# Side-chain changes in a nanobody designed against a fungal SAM domain-containing protein

The target was a SAM domain-containing protein from Rhizophagus irregularis.

Target sequence: MDLCLKEIIHNFTTNELLFYLDNLNLQLDQEDIEILKRSKISGPNFLHLNKEDLLRINLELGPAITLSVFISKINAGTVQQEDLIPCIMRMKRPYSEYF

Starting nanobody, numbered sequentially: EVQLLESGGGLVQAGDSLRLSCAASGRTESILLMGWFRQAPGKEREFVAAIIWIPDSIYYADSVKGRFTISRDNAKNTVYLQMNSLKPEDTAIYYCAALVVNFDADYFSLDLLNYWGQGTQVTVSS

The two are predicted to dock like this:
Amino acid sequence: MDLCLKEIIHNFTTNELLFYLDNLNLQLDQEDIEILKRSKISGPNFLHLNKEDLLRINLELGPAITLSVFISKINAGTVQQEDLIPCIMRMKRPYSEYF
Amino acid sequence: EVQLLESGGGLVQAGDSLRLSCAASGRTESILLMGWFRQAPGKEREFVAAIIWIPDSIYYADSVKGRFTISRDNAKNTVYLQMNSLKPEDTAIYYCAALVVNFDADYFSLDLLNYWGQGTQVTVSS
């Protein structure tokens, strides 16, 4: 089983995603969270959003840029999972990695 | 930024139970998952169990499934490993680990960081 950040986020419901985003200190205010909630953004569709999509659901430019960059970095893969060794790979050993 | 403190290790006999605890402190709001690894002398560190903080998804290594139970206490940022029906091959140093997502909105940097406890010895004699 793959425990990468992207895979974990992909499995979030809307409420789980919003709780996680709020705890990441992305500097989103309560209105930003409510906009995402009303738009029913869940893990799978969150990862496909770009800045223009976020503006279309009435996020202000600041939050839209911040979220679009966050999404882009998740989709490109973690720039640094750890400086030396990816923790998810160690956490999956010995067996689940062979799927 | 995140500190992990393990407790609960010791010397027991085959068939006994032990409960390990791992308390997380510091910037715990960005913990994505916590788990347990173990390392026997001369062997690589191996995965034991993990819990994803949200939505509380739980994973076990095959060698411990059915005998070990991971759980957490939301109020205390503490993860437990209940180890039942212990065998001599469970003898190892048990490490608590946390995977933390760090995103800096001012610099647009995203990092996944691993934090490890110091380990607690579990010895199962036959």
């Amino acid at each position: 089983m793959d425990l990468c950040l992207k895979e974990i986020i992909h499995n979030f419901t809307t409420n789980e995603l919003l709780f996680y985003l709020d705890n990441l200190n992305l500097q989103l205010d309560q209105e930003d969270i409510e906009i995402l909630k009303r738009s029913k953004i869940s893990g799978p569709n969150f990862l496909h959003l770009n800045k223009e999509d976020l503006l279309r659901i009435n996020l202000e430019l600041g939050p839209a840029i911040t979220l679009s960059v966050f999404i882009s970095k998740i989709n490109a893969g973690t720039v640094q999972q750890e400086d030396l060794i990816p923790c998810i790979m160690r956490m999956k050993r010995p067996y689940s990695e062979y799927f | 930024e995140v500190q992990l403190l393990e407790s609960g290790g010791g010397l027991v006999q085959a068939g006994d139970s032990l409960r390990l605890s791992c308390a997380a402190s510091g910037r715990t709001e960005s913990i994505l998952l916590m788990g347990w690894f173990r390392q026997a002398p001369g062997k690589e560190r191996e995965f034991v169990a993990a819990i994803i903080w949200i939505p509380d998804s739980i994973y076990y290594a095959d060698s411990v499934k059915g005998r070990f139970t991971i759980s957490r206490d939301n109020a205390k940022n503490t993860v437990y490993l209940q180890m039942n029906s212990l065998k001599p091959e469970d003898t190892a140093i048990y490490y608590c680990a946390a995977l933390v997502v760090n995103f800096d909105a001012d610099y647009f940097s995203l990092d996944l960081l691993n934090y490890w406890g110091q380990g607690t010895q579990v010895t199962v004699s036959s």

All structures and shifts in binding were computed, not measured.

## Trial 1

E29R/S30G/P55S changed binder Glu29, which grazed target Asn23, Ser30, which grazed Asn23 and Leu24, and Pro55, which lay against Phe12 and Glu16. Predicted affinity was higher, and the variant became the running best. In a shifted pose, Arg29 in CDR1 hydrogen-bonded to the target's Asn23 backbone and the Gly30 backbone bonded to Tyr20. In CDR2, Ser55 kept target Phe12, which Ile54 now also reached. The new hydrogen bonds may have helped, although no change was isolated.

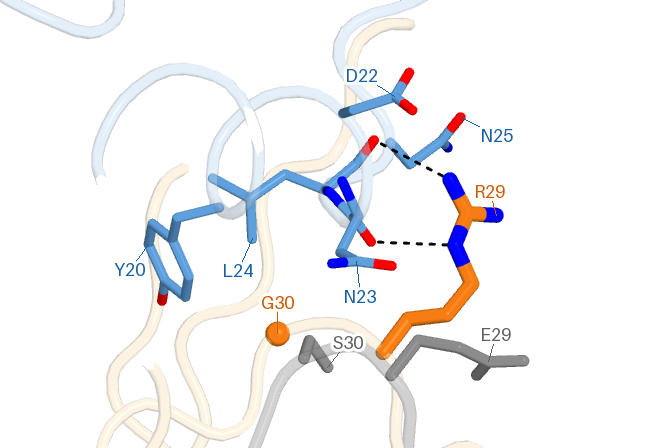
E29R/S30G near target Tyr20 and Asn23, with old side chains gray, new ones orange and target residues blue. Dashes in these pictures mark polar contacts in a single prediction; the text counts only contacts that most of the models share.

## Trial 2

F103I/S109R altered CDR3, where Phe103 rested on target Leu26, Thr66 and Phe70, and Ser109 skimmed Lys73. The variant was a far poorer predicted binder and could not be placed confidently on the target. The smaller, branched isoleucine may have covered this largely nonpolar patch badly, though Arg109 could also have been repelled by target Lys73.

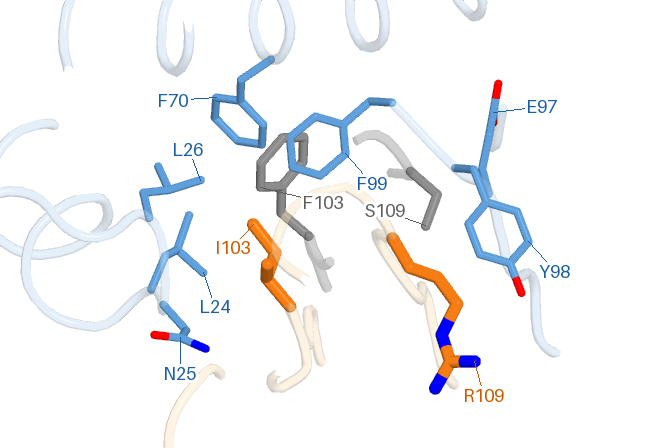
F103I/S109R with target Leu24, Leu26 and Phe70.

## Trial 3

I52R/L99A replaced binder Ile52, which contacted target Ile8 and Phe12, and Leu99, which brushed Ile85. The result was far inferior by the score, and no reliable pose emerged. Placing a charge against two hydrophobic side chains was a plausible cause, though the shortening at position 99 may have contributed.

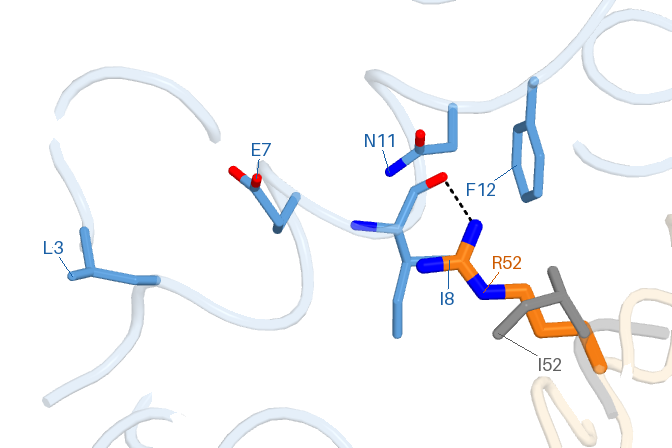
I52R with target Ile8 and Phe12.

## Trial 4

I54A/A105V shrank binder Ile54, which touched target Phe12, Glu16, Phe19 and Tyr20, and enlarged Ala105, which touched Gln27. This was a better predicted binder and became the running best. Ala54 kept the target's aromatic residues, and Val105 added Leu26. The pose shifted, bringing binder Leu33, Tyr59 and Phe103 against target Leu84, Met91 and Val69, respectively. Less bulk in CDR2 and more in CDR3 may together have improved the seating.

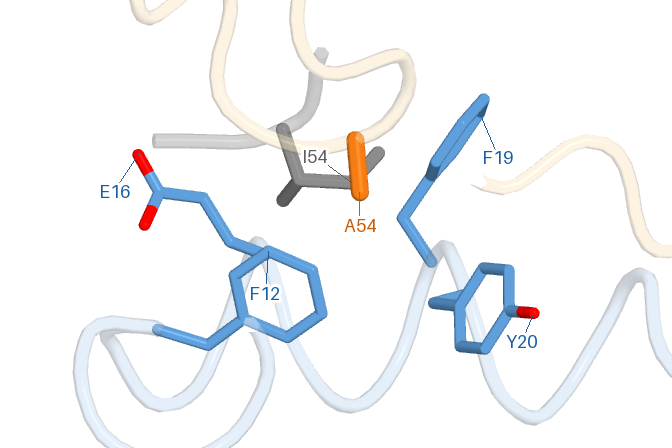
I54A with target Phe12, Glu16, Phe19 and Tyr20.

## Trial 5

I31L/D111S/L112I changed binder Ile31, at the fringe of target Tyr20, Asp111, against Gln80, and Leu112, which contacted Leu5, Val79 and Glu82 and shared a backbone hydrogen bond with Gln80. Predicted affinity was lower than for the running best. Leu31 stayed marginal, Ser111 only grazed target Gln80, and Ile112 lost Glu82 and the backbone bond. A looser hold on this target loop was a possible reason.

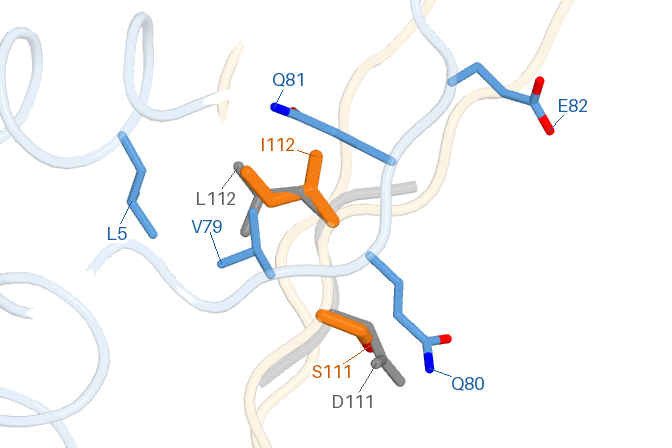
D111S/L112I with target Leu5, Val79, Gln80 and Glu82.

## Trial 6

A54V/N114S replaced binder Ala54, against target Phe12, Phe19 and Tyr20, and Asn114, against Leu84. The variant was inferior by the score. Val54 added target Glu16, but Ser114 had no stable partner, and the pose moved, separating binder Phe103 from Val69 and Leu110 from Leu5. Renewed bulk at position 54 may have disturbed the seating of CDR3, as could the change at 114.

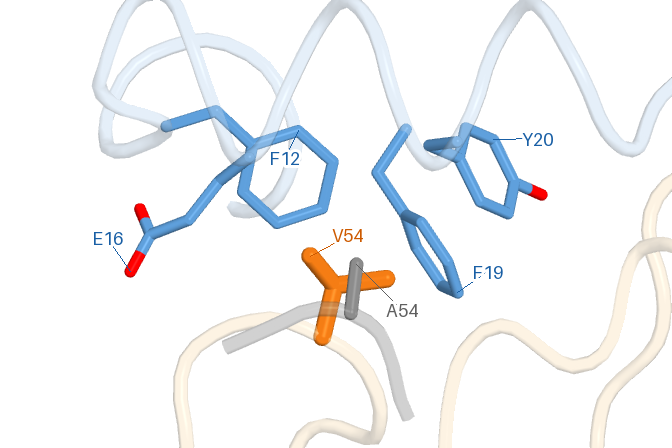
A54V with target Phe12, Glu16, Phe19 and Tyr20.

## Trial 7

F108G/L112I changed binder Phe108, which lay on target Ile65 and Val69 and bonded through its backbone to Lys73, and Leu112, beside Leu5, Val79 and Glu82. Predicted affinity was essentially unchanged, and the running best was retained. Gly108 made only glancing contact, while Ile112 traded target Glu82 for Leu3 and kept its backbone bond to Gln80. The Phe108 ring therefore seemed dispensable, unless gains elsewhere offset its loss.

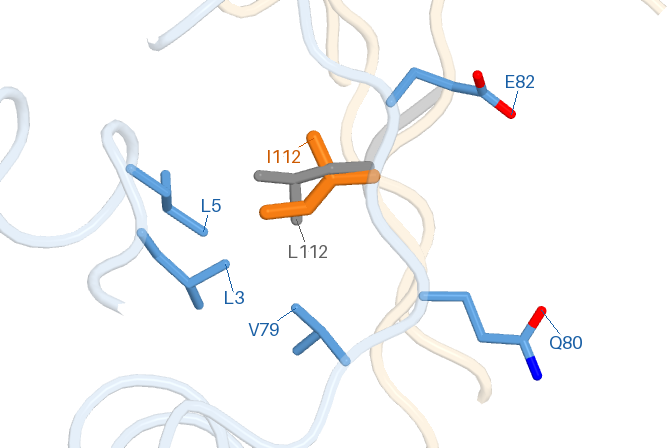
L112I with target Leu3, Leu5, Val79 and Gln80.

## Trial 8

L32N/F103G/L113Y replaced binder Leu32, against target Leu5, Ile8 and Tyr20, Phe103, against Leu26, Thr66, Val69 and Phe70, and Leu113, which had no consistent partner. Predicted affinity was far lower, and the binder's position was uncertain. Stripping hydrophobic side chains from two patches at once probably removed too much buried surface.

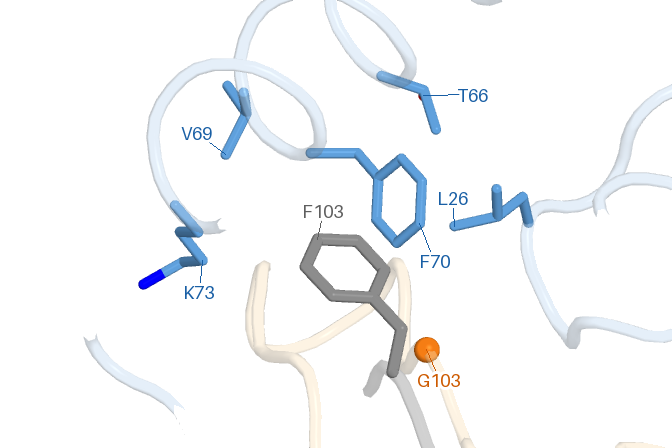
F103G with target Leu26, Thr66, Val69 and Phe70.

## Trial 9

L112P/N114T changed binder Leu112, which touched target Leu5, Val79 and Glu82 and paired with the Gln80 backbone, and Asn114, against Leu84. The variant proved a far poorer predicted binder. Pro112 merely skimmed target Thr78 and Gln81, and Thr114 met Ile85. Proline lacks an amide hydrogen and restricts the backbone, which may explain the loss of both pairing and packing.

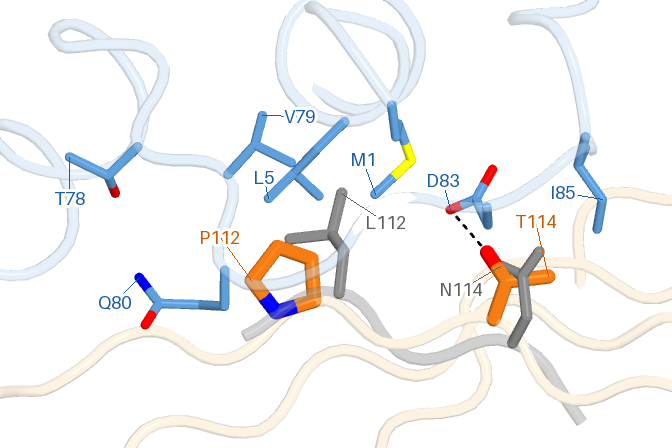
L112P/N114T with target Leu5, Thr78, Gln80 and Ile85.

## Trial 10

V105H/L110T replaced binder Val105, against target Leu26 and Gln27, and Leu110, which sat among Leu5, Phe70, Lys73, Ile74 and Val79. By the score, it was far inferior. His105 exchanged target Leu26 for Thr66. Thr110 kept the backbone bond to target Gln80 but otherwise held only Phe70 and Val79. Threonine was probably too short and polar for this pocket, though His105 may also have mattered.

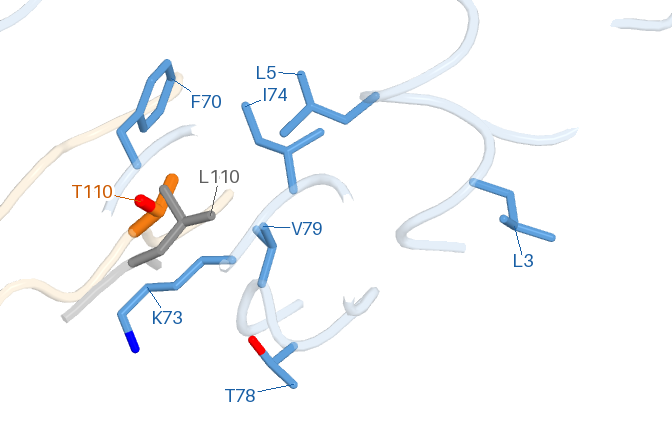
L110T with target Leu5, Phe70, Ile74 and Val79.

## Trial 11

I52M/F103L/L113R changed binder Ile52, against target Ile8 and Phe12, Phe103, spanning Leu26, Thr66, Val69 and Phe70, and the unengaged Leu113. Predicted affinity was far lower. Met52 kept the same partners and Arg113 found none, while Leu103 gained target Leu24 but lost Thr66 and Val69. This suggested that position 103 needed a ring's reach as well as hydrophobicity, although the other changes could not be excluded.

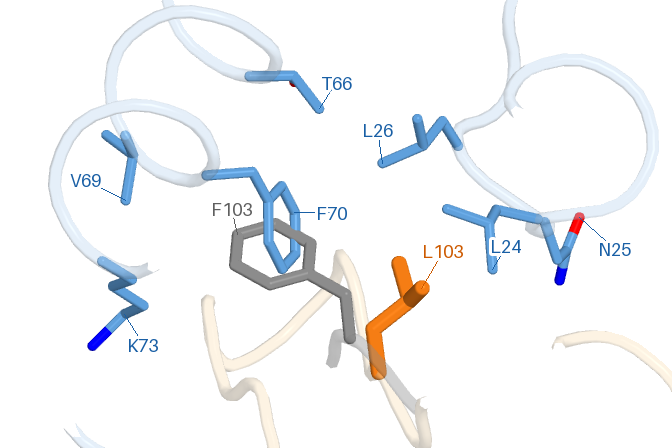
F103L with target Leu24, Leu26, Thr66, Val69 and Phe70.

## Trial 12

I31P/D111Q replaced binder Ile31, which brushed target Tyr20, and Asp111, against Gln80. The result was a poorer predicted binder. Gln111 kept its partner, but Pro31 had no lasting contact, and neighboring Arg29 and Gly30 lost packing with target Asn23 and the bond to Tyr20, respectively. Proline may have distorted CDR1.

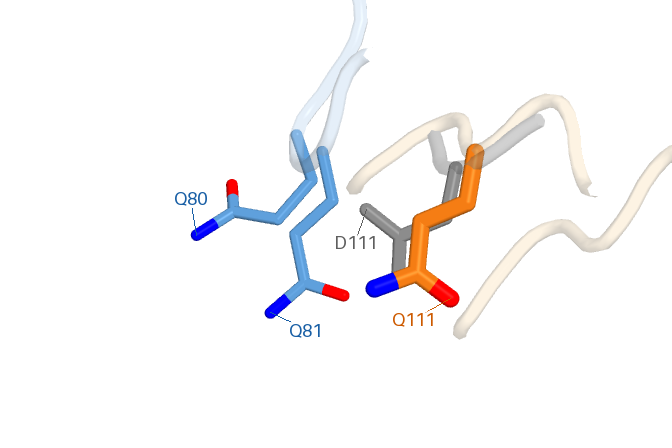
D111Q with target Gln80 and Gln81.

## Trial 13

L32F/Y59W/F108S changed binder Leu32, against target Leu5, Ile8 and Tyr20, Tyr59, against Met91, and Phe108, against Ile65 and Val69. The variant was far inferior by the score. Phe32 added target Ile9 and Phe12, Trp59 moved to Pro94, and Ser108 retained only the backbone bond to Lys73. Since removing the Phe108 ring had been tolerated in trial 7, extra bulk at 32 or 59 seemed the likelier cause.

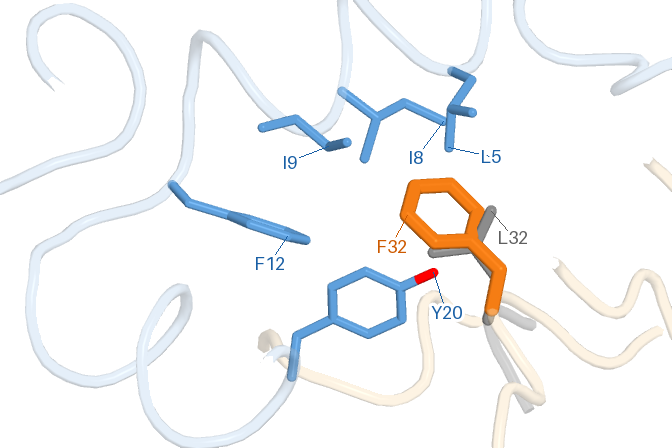
L32F with target Leu5, Ile8, Ile9, Phe12 and Tyr20.

## Trial 14

L32F/I52W/D111S enlarged binder Leu32 and Ile52, which shared target Ile8, and shortened Asp111, beside Gln80. Predicted affinity was far lower. Phe32 again added target Ile9 and Phe12, and Trp52 and Ser111 kept their predecessors' partners, but binder Ala54 lost Phe12 and Tyr20. The two large rings may have crowded each other and levered part of CDR2 away.

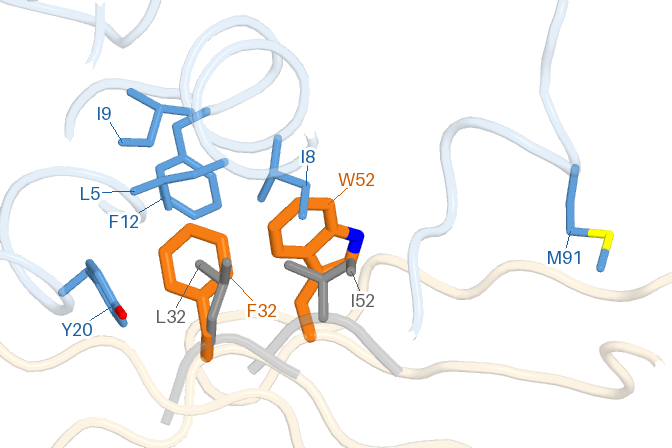
L32F/I52W with target Ile8, Ile9, Phe12 and Tyr20.

## Trial 15

R29V/F103S/N114F replaced binder Arg29, hydrogen-bonded to the backbone of target Asp22 and Asn23, Phe103, on the patch around Leu26 and Phe70, and Asn114, against Leu84. This was a far poorer predicted binder, with no dependable pose. Loss of the Phe103 ring was again a likely contributor, and Val29 had no side-chain donor to replace arginine's bonds.

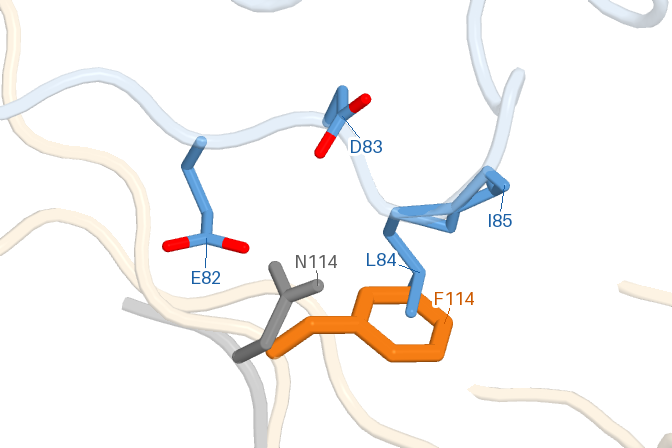
N114F, overlaid on the earlier design's pose, with target Asp83, Leu84 and Ile85.

## Trial 16

I52V/A98I/F108W changed binder Ile52, against target Ile8 and Phe12, Ala98, just reaching Leu84, and Phe108, against Ile65 and Val69. Predicted affinity was lower. Val52 kept its partners, Ile98 had no stable contact, and Trp108 exchanged target Ile65 for Thr66. Some CDR1 contacts also lapsed, but none of these differences clearly explained the result.

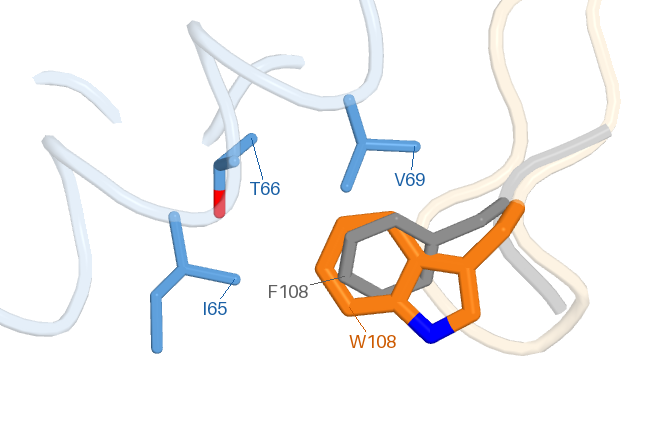
F108W with target Ile65, Thr66 and Val69.

## Trial 17

S55V/V101M/L113K replaced binder Ser55, against target Phe12 and Glu16, Val101, against Leu5, Tyr20 and Leu24, and the unengaged Leu113. The design was far inferior by the score. Val55 lost target Phe12, Met101 swapped Tyr20 for Phe70, and Lys113 remained free. Binder Leu110 also lost target Leu5, so the longer methionine may have intruded on its pocket.

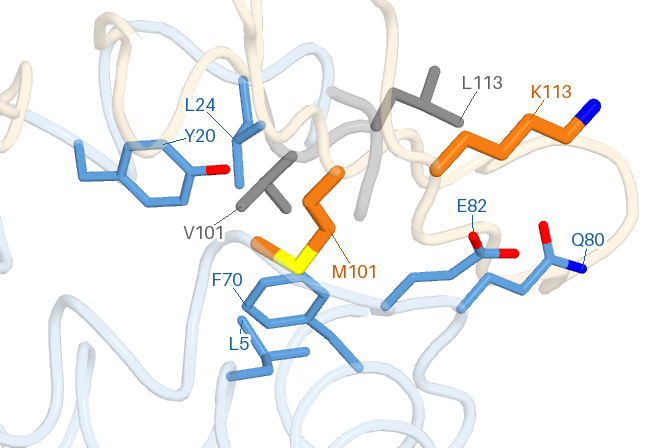
V101M/L113K with target Leu5, Tyr20, Leu24 and Phe70.

## Trial 18

R29H/L110H changed binder Arg29, bonded to target Asp22 and Asn23, and Leu110, in the pocket around Phe70 and Ile74. The variant was a far poorer predicted binder. His29 only grazed target Asn23, and His110 retained just Lys73, losing the backbone bond to Gln80. A polar ring probably suited the pocket badly, and the lost bonds at position 29 may have added to the cost.

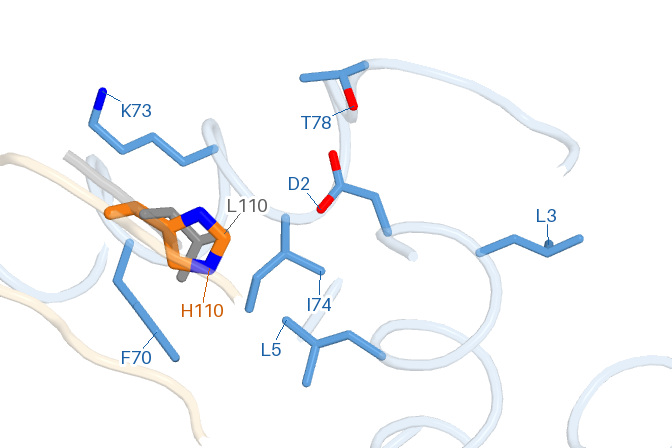
L110H with target Leu5, Phe70, Lys73 and Ile74.

## Trial 19

Y59A/L110T shortened binder Tyr59, against target Met91, and Leu110, in the same pocket. Predicted affinity was far lower than for the running best. Ala59 made faint contact with target Leu84, Ile85 and Ile88, and Thr110 held only Lys73. As in trial 10, an underfilled pocket was a likely cause, although L110T was never tested alone.

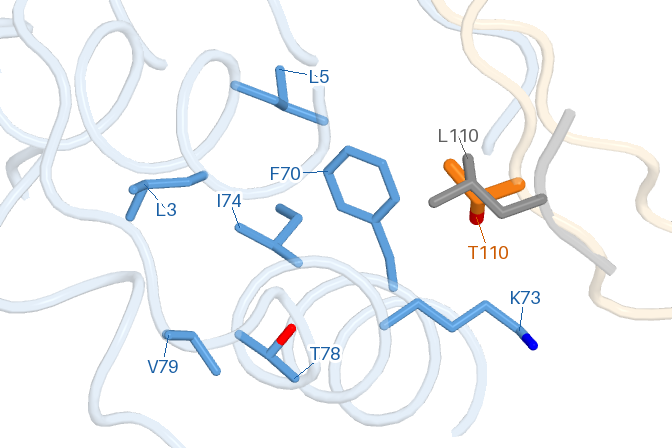
L110T with target Phe70, Lys73, Ile74 and Val79.

## The final design

The overall best came from trial 4 and carried E29R/S30G/I54A/P55S/A105V. It was a far better predicted binder than the starting nanobody, and its interface was modelled with moderate confidence.

Final sequence: EVQLLESGGGLVQAGDSLRLSCAASGRTRGILLMGWFRQAPGKEREFVAAIIWASDSIYYADSVKGRFTISRDNAKNTVYLQMNSLKPEDTAIYYCAALVVNFDVDYFSLDLLNYWGQGTQVTVSS

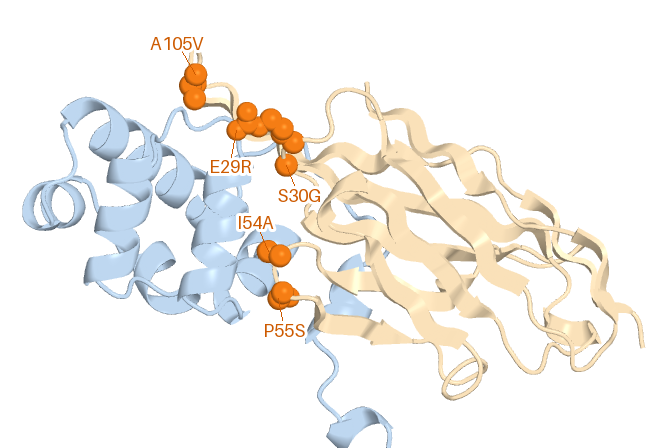
The final complex, with the target pale blue, the binder pale orange and side chains that differ from the start as orange spheres.

## What the predictions favored

The predictions favored a hydrophobic CDR3. Binder Phe103 spanned target Leu26, Thr66, Val69 and Phe70, and Leu110 filled the pocket formed by Leu5, Phe70, Lys73, Ile74 and Val79. Every variant that replaced either had far lower predicted affinity, though always alongside other changes. Binder position 112 appeared to need an aliphatic side chain and a backbone able to pair with target Gln80, whereas the ring at 108 seemed less important.

Against target Ile8, Phe12 and Tyr20, modest size was preferred, as in binder Leu32, Ile52, Ala54, Ser55 and Val101. At the rim, the favored combination had Arg29 and Gly30 hydrogen-bonding to the target between Tyr20 and Asn23, and Val105 covering Leu26 and Gln27.

The predictions argued against nonaromatic residues at binder position 103, polar residues at 110, proline at 31 or 112, a charge at 52, and added bulk at 32, 52, 54 or 101. Because all changes came in groups, each of these preferences remained an inference.